The target is a YCII-related domain-containing protein from an Actinomycetota bacterium.

Target sequence: MLGRPGPRTRDPIQNTEPYGSLYRSSKQCVIRKLTAVPKRVVVVWRAGPTWTSGGVREQPGWDAHADFIDALIENGTFVMGGPFGDNSGSMSLLEGLTVDEARRIIADDPFVANGVFVLADVREWDVFVDELTARI

Starting nanobody, numbered sequentially along the chain: QVQLQESGGGLVQAGGSLRLSCAASGYTFSSLDFGWYRQAPGKEREFVAAISRDGSTYYADSVKGRFTISRDNAKNTVYLQMNSLKPEDTAVYYCAAKGDMGPGPDYWGQGTQVTVSS

Predicted starting complex, target first:
């Protein structure tokens, strides 16, 4: 029986060169050298009037909401998201669409229909720094 | 700080109607969501209906089609119109208001008794 994959190495160099090292210019600020700026659409939700207690996974309609989000993941739209730590709301990052397209798509979320989520904001975000992707 | 005062409760025969009112004061009414909850003796408080600050409405399945929540921002008042009342609707009804502090209401009224007789 096969178990889970083995652990990944922690080696910061992950190419085939045995002794090569990759150096950034140690004195240059990366943000000043940007020539292409990735764009995301930021969606901010607040906990709606039917989110009465507990975490987002405990709310009515969670399975339908999860299916909706999974579809966005599968078609490449959903980058990352989750509830705020205090359960006051949630944030999602989307890509590959305009703010107007995002508004139309997210209005179909089952959590919008049942009042668990209420939209607080939708805006374009120019991503100058993304150190999370660099660490994976 | 928000103060909430319910009125309009009472005794009514099954099939009858009542309209509850909730007067709100102390904060910007238009920035809050409001809801109605109820608690029968020996039971936990349960959600009945809610209205968001944008006017969207939500109902528990047990009251859909019979109850209507509304708000009047000019009068700082929330209403619950209760039609086709059943004995199972007997409870203390509470008005509640929610800001942005987290899940669930931040402010509660004192409650008004609704009794539905057979």
């Amino acid at each position: 029986m096969l178990g889970r994959p083995g652990p990944r190495t922690r080696d910061p160099i992950q190419n085939t060169e045995p002794y090569g090292s990759l150096y950034r210019s140690s004195k240059q600020c990366v943000i000043r050298k940007l020539t292409a700026v990735p764009k995301r659409v930021v969606v901010v939700w607040r906990a709606g009037p039917t989110w009465t207690s507990g975490g987002v996974r405990e709310q009515p309609g969670w399975d339908a909401h999860a299916d909706f989000i999974d579809a966005l993941i599968e078609n490449g739209t959903f980058v990352m998201g989750g509830p705020f730590g205090d359960n006051s709301g949630s944030m999602s990052l989307l890509e590959g669409l305009t703010v107007d397209e995002a508004r139309r798509i997210i209005a179909d979320d089952p959590f919008v229909a049942n009042g668990v989520f209420v939209l607080a904001d939708v805006r374009e975000w120019d991503v100058f720094v993304d150190e999370l992707t660099a660490r994976i | 700080q928000v103060q909430l005062q319910e009125s309009g409760g009472g005794l009514v025969q099954a099939g009858g109607s009542l309209r509850l009112s909730c007067a709100a004061s102390g904060y910007t009414f238009s920035s809050l969501d409001f809801g109605w909850y109820r608690q029968a003796p020996g039971k936990e408080r349960e959600f009945v209906a809610a209205i968001s600050r944008d006017g969207s409405t939500y109902y528990a399945d047990s009251v859909k089609g019979r109850f209507t929540i509304s708000r009047d921002n000019a009068k700082n008042t929330v209403y619950l119109q209760m039609n086709s009342l059943k004995p199972e609707d007997t409870a203390v009804y509470y008005c509640a208001a929610k800001g942005d502090m987290g899940p669930g209401p931040d402010y509660w009224g004192q409650g008004t008794q609704v009794t539905v007789s057979s």

All structures and binding effects described here were computed, not measured.

## Candidate 1: Tyr58Lys

In the starting design, which served as the first template, Tyr58 of CDR2 packed against the target's Pro49, Thr50, Asn114 and Gly115. Substituting lysine ranked worse, and no reliable complex emerged. A flexible, charged chain may have been a poor match for this uncharged patch.

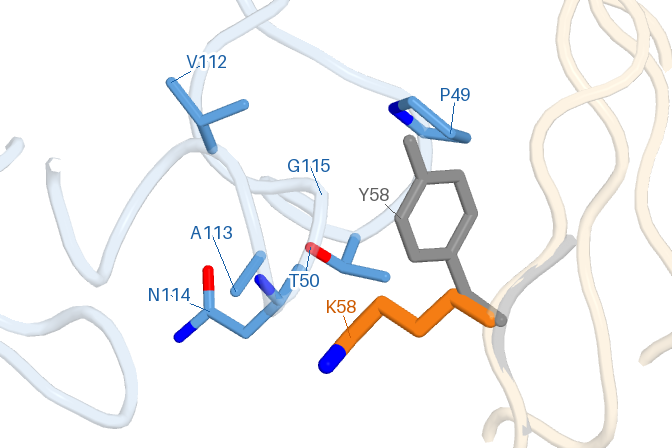
Tyr58Lys laid onto the template's pose near target Pro49, Thr50 and Val112 to Gly115, with the old side chain gray, the new one orange and target residues blue. These views use one predicted model apiece and draw its polar contacts as dashes; the text counts only contacts that most of the models share.

## Candidate 2: Gly104Ala

Gly104 in CDR3 made backbone-to-backbone hydrogen bonds with the target's Trp51 and Thr52. Alanine gave a predicted loss and an uncertain placement. Glycine allows backbone shapes that other residues resist, and this loop may have relied on one.

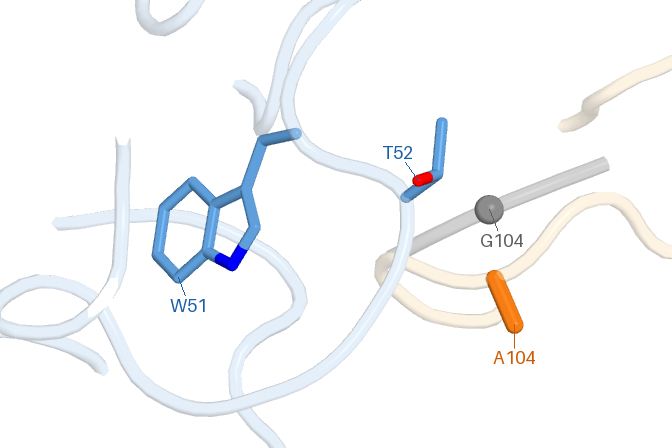
Gly104Ala beside target Trp51 and Thr52.

## Candidate 3: Tyr58Leu

Leucine replaced the binder's Tyr58, whose ring lay against target Pro49, Thr50, Asn114 and Gly115. This candidate scored below the template and could not be positioned with confidence. Hydrophobic character alone was apparently not enough to hold the starting arrangement.

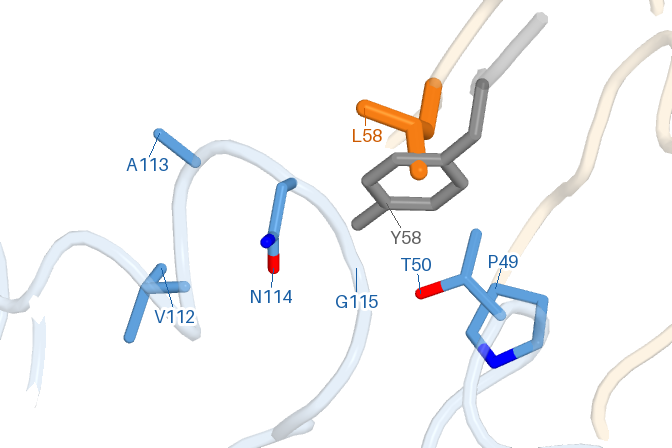
Tyr58Leu near target Pro49, Thr50 and Val112 to Gly115.

## Candidate 4: Ala50Gly

Ala50 in CDR2 rested against the target's Pro49. With glycine there, predicted affinity decreased and the binding geometry was unresolved. Deleting the methyl group probably removed a small nonpolar contact and may have loosened the backbone.

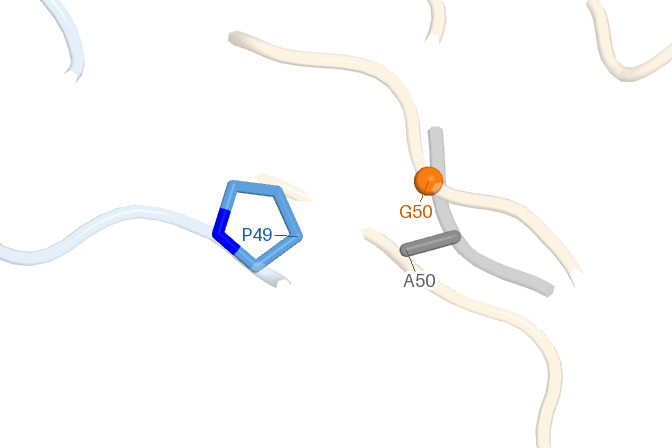
Ala50Gly next to target Pro49.

## Candidate 5: Asp100Tyr

Asp100 in CDR3 only grazed the target's Arg46 and Ser88. Tyrosine in its place was expected to reduce affinity, and the model found no dependable pose. Such faint contacts explain little, though the negative charge may have helped near the target's arginine.

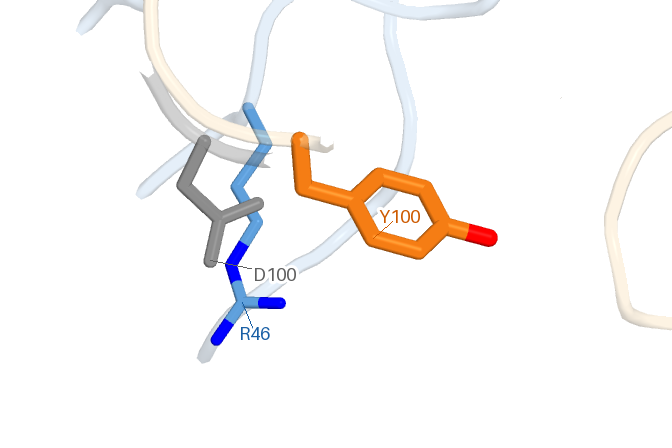
Asp100Tyr near target Arg46.

## Candidate 6: Asp100Ala

The same binder aspartate, at the fringe of target Arg46 and Ser88, was shortened to alanine. The result ranked worse, again without a trustworthy complex. Since a small and a large replacement both fell short, lost charge or altered loop shape seemed likelier causes than crowding.

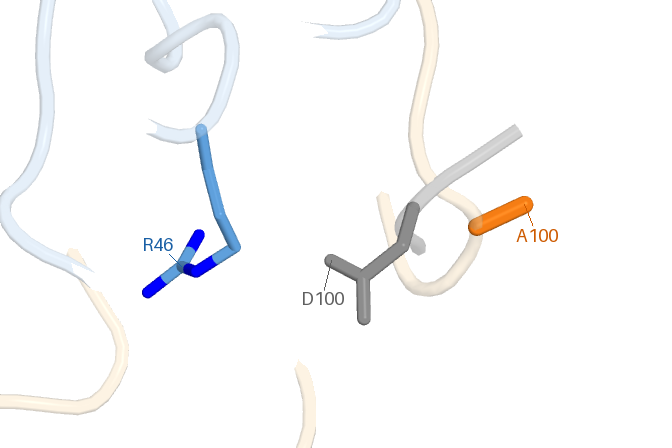
Asp100Ala near target Arg46.

## Candidate 7: Asp54Glu

Asp54 in CDR2 had no consistent contact with the target. Lengthening it to glutamate produced a large predicted gain, and this candidate became the template.

Glu54 formed a salt bridge with the target's Arg46. The extra methylene probably brought the carboxylate within reach, and the charge may also have offset repulsion between that arginine and the binder's Arg53. Elsewhere, binder Ser52 gained packing against target Pro49, while binder Gly104 lost its backbone hydrogen bond to target Thr52.

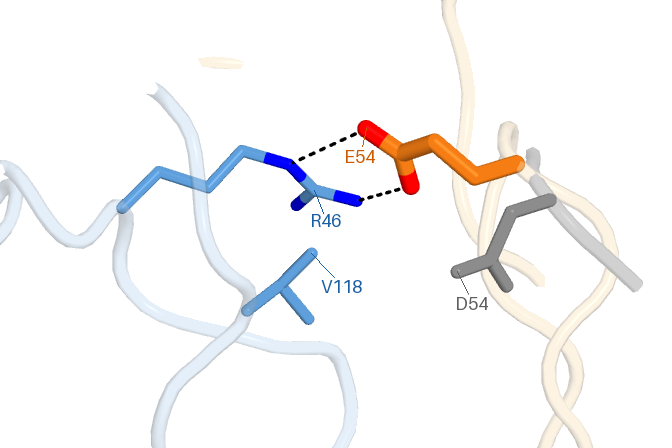
Asp54Glu with target Arg46 and Val118.

## Candidate 8: Ser52Gln

In the Glu54 template, Ser52 of CDR2 sat against the target's Pro49. Glutamine scored far below the template and left the docking uncertain. The longer side chain may not have fitted the space serine occupied.

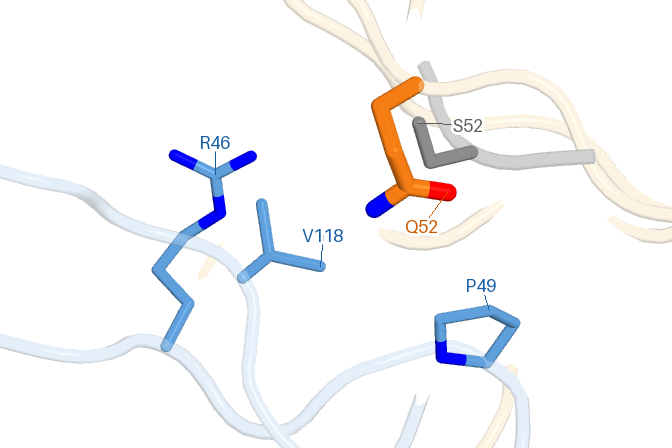
Ser52Gln near target Arg46, Pro49 and Val118.

## Candidate 9: Ser52His

Histidine was next tried in place of binder Ser52, the neighbor of target Pro49. Predicted affinity fell sharply, and no convincing pose was found. A rigid ring probably demanded more room than the site offered.

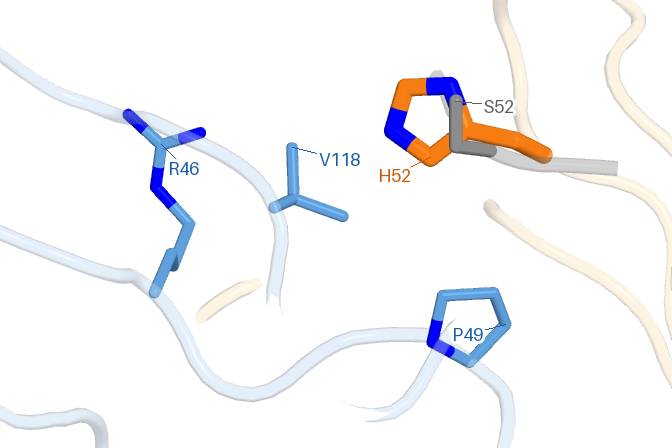
Ser52His near target Arg46, Pro49 and Val118.

## Candidate 10: Ala50Gly

Binder Ala50, still packed against target Pro49, was changed to glycine again, now with Glu54 present. The predicted loss was large and the complex poorly defined. The added salt bridge apparently could not make up for the missing methyl group.

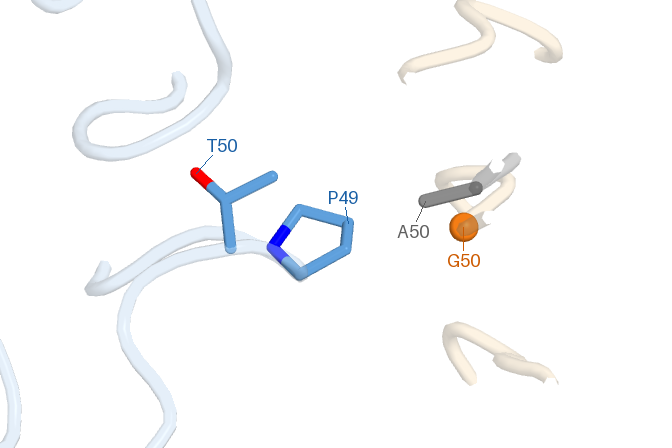
Ala50Gly beside target Pro49 and Thr50.

## Candidate 11: Ala50Tyr

Here binder Ala50, with its small contact on target Pro49, was enlarged to tyrosine. The candidate ranked worse than the template.

Tyr50 packed against target Pro49 and Val118, but its neighbors rearranged. Binder Asp33 and Ser52 lost contact with Pro49, binder Phe47 moved from target Thr50 to Pro49, and binder Pro103 picked up target Thr52. The ring seems to have been accommodated at the expense of the surrounding fit.

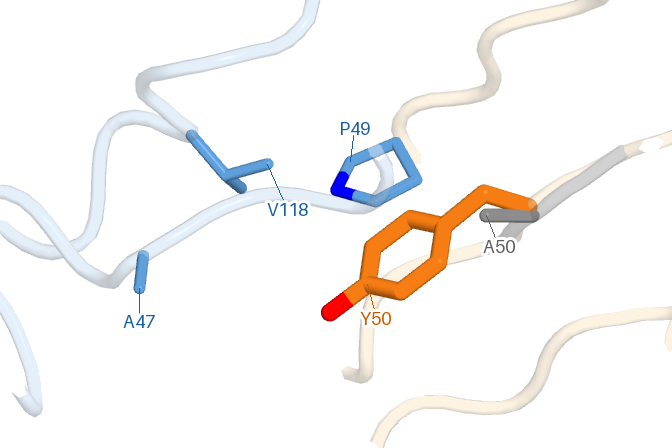
Ala50Tyr, with the old binder laid onto the new pose, near target Ala47, Pro49 and Val118.

## Candidate 12: Ser52Arg

Arginine replaced binder Ser52 at its contact with target Pro49. This was expected to reduce affinity greatly, and the binder had no reliable placement. Bulk was again a plausible cause, perhaps compounded by positive charge near the target's Arg46.

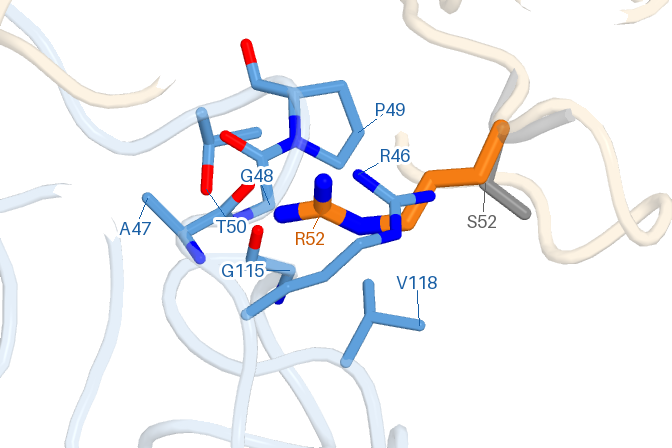
Ser52Arg laid onto the template's pose, with target Arg46 to Thr50, Gly115 and Val118.

## Candidate 13: Gly104Met

Binder Gly104, which retained a backbone hydrogen bond to target Trp51, became methionine. Predicted affinity decreased.

Met104 packed against the target's Thr52 and Ser53, but the backbone bond disappeared. Binder Ser52 also came away from target Pro49, and binder Lys98 from target Gly48. As with alanine, adding a side chain may have disturbed the way CDR3 met the target loop.

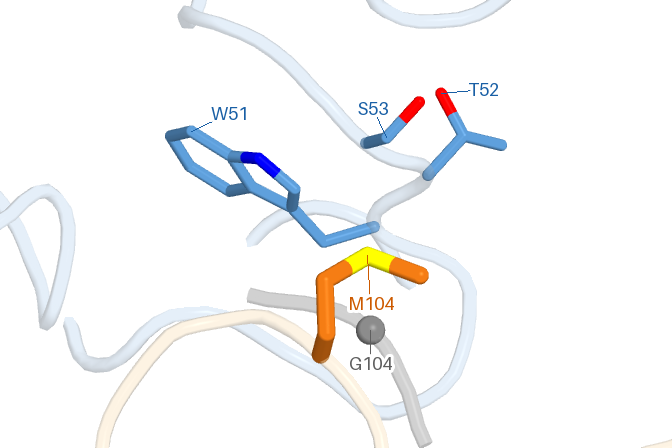
Gly104Met with target Trp51, Thr52 and Ser53.

## Candidate 14: Ser52Asn

Binder Ser52, adjoining target Pro49, was exchanged for asparagine. It ranked far worse and yielded no well-defined complex. Even this modest polar enlargement was disfavored, which suggested a tight size limit or a specific need for serine.

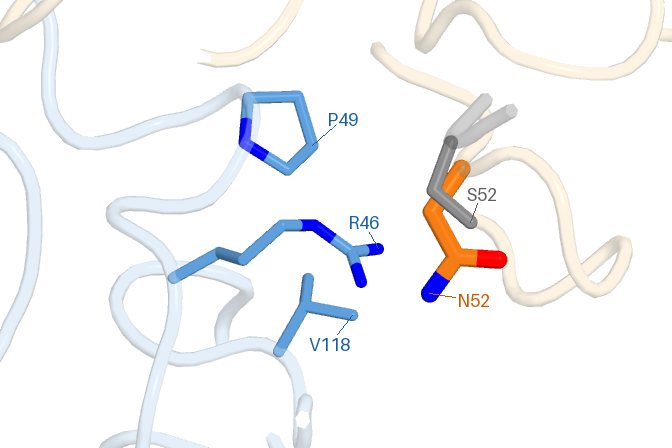
Ser52Asn near target Arg46, Pro49 and Val118.

## Candidate 15: Tyr58Gly

In the template, binder Tyr58 covered the target's Pro49, Ala113, Asn114 and Gly115. Glycine removed the side chain entirely. The candidate scored above the template and replaced it.

Gly58 only brushed target Val112, and the binder shifted. Its framework Tyr37 now packed against target Pro49 and hydrogen-bonded to the backbone of target Thr50, while its Asp33 traded Pro49 for target Val118. Binder Phe47 left Thr50, and binder Ala50 left Pro49. The predicted gain probably came from this repositioning, which lysine and leucine may have been too large to allow, although those were tried before Glu54 was present.

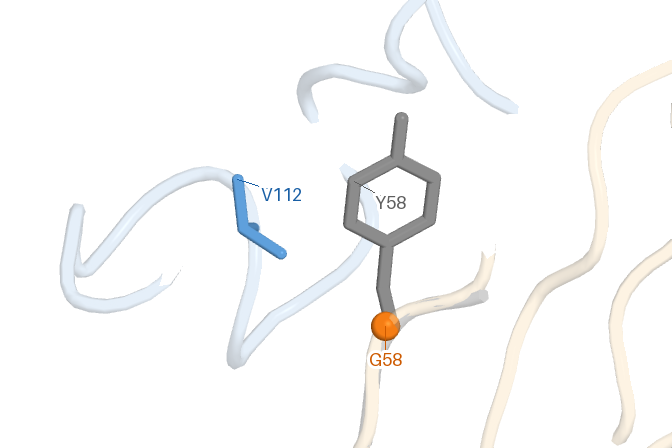
Tyr58Gly, with the old binder laid onto the new pose, near target Val112.

## Candidate 16: Gly102His

Gly102 in CDR3 had only marginal contact with the target's Asp86, Asn87 and Ser88. Histidine there increased predicted affinity and was carried forward.

His102 packed against target Asn87 and Ser88 and hydrogen-bonded to the Asn87 backbone. A ring that offers both a flat surface and polar nitrogens likely suited this polar loop.

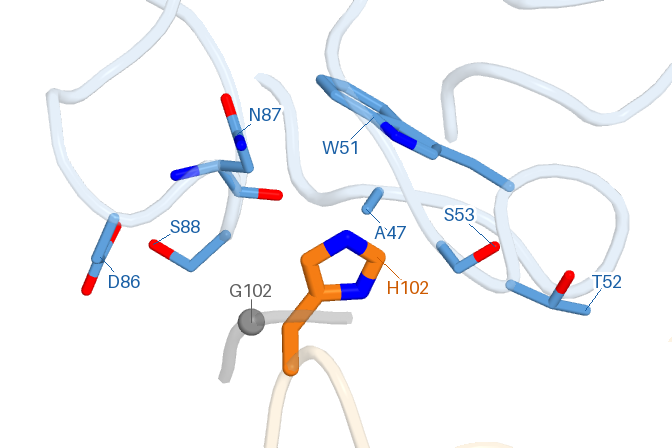
Gly102His with target Ala47, Trp51 to Ser53 and Asp86 to Ser88.

## The resulting design

The best design combined Asp54Glu, Tyr58Gly and Gly102His. It ranked far above the starting nanobody, and its interface was predicted with confidence.

Final sequence: QVQLQESGGGLVQAGGSLRLSCAASGYTFSSLDFGWYRQAPGKEREFVAAISREGSTGYADSVKGRFTISRDNAKNTVYLQMNSLKPEDTAVYYCAAKGDMHPGPDYWGQGTQVTVSS

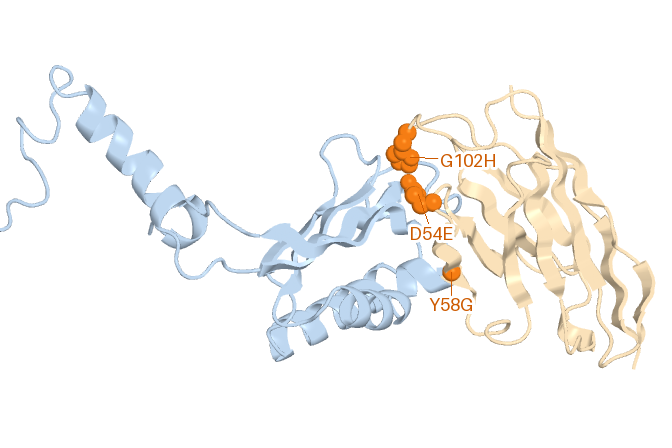
The whole final complex, with the target pale blue, the binder pale orange and side chains that differ from the start as orange spheres.

## What the predictions favor

The predictions favor acidic side chains that can reach the target's Arg46. Binder Asp33 and Glu54 both formed salt bridges with it, and glutamate's extra length at position 54 brought the one large predicted gain among the substitutions.

The target's Ala47 to Thr52 loop was met by packing and hydrogen bonds from binder Tyr37 and Lys98, with binder Asp106 against Thr52. Framework Phe47 covered target Ala113 to Gly115, the patch Tyr58 once occupied. These binder residues were never varied, so their importance is inferred from the modelled structure.

Small residues were favored around CDR2: glycine at 58, alanine at 50 in the earlier pose, and serine at 52, which ended up against target Val118 and hydrogen-bonded to the backbone of target Leu119. In CDR3, histidine at 102 suited the target's Asn87 and Ser88.

The predictions argue against enlarging binder Ser52, giving Gly104 a side chain, replacing Asp100 with an uncharged residue, changing Ala50 to glycine or tyrosine, and placing lysine or leucine at 58. All of these were tested before the binder shifted, so they may apply differently in the final pose.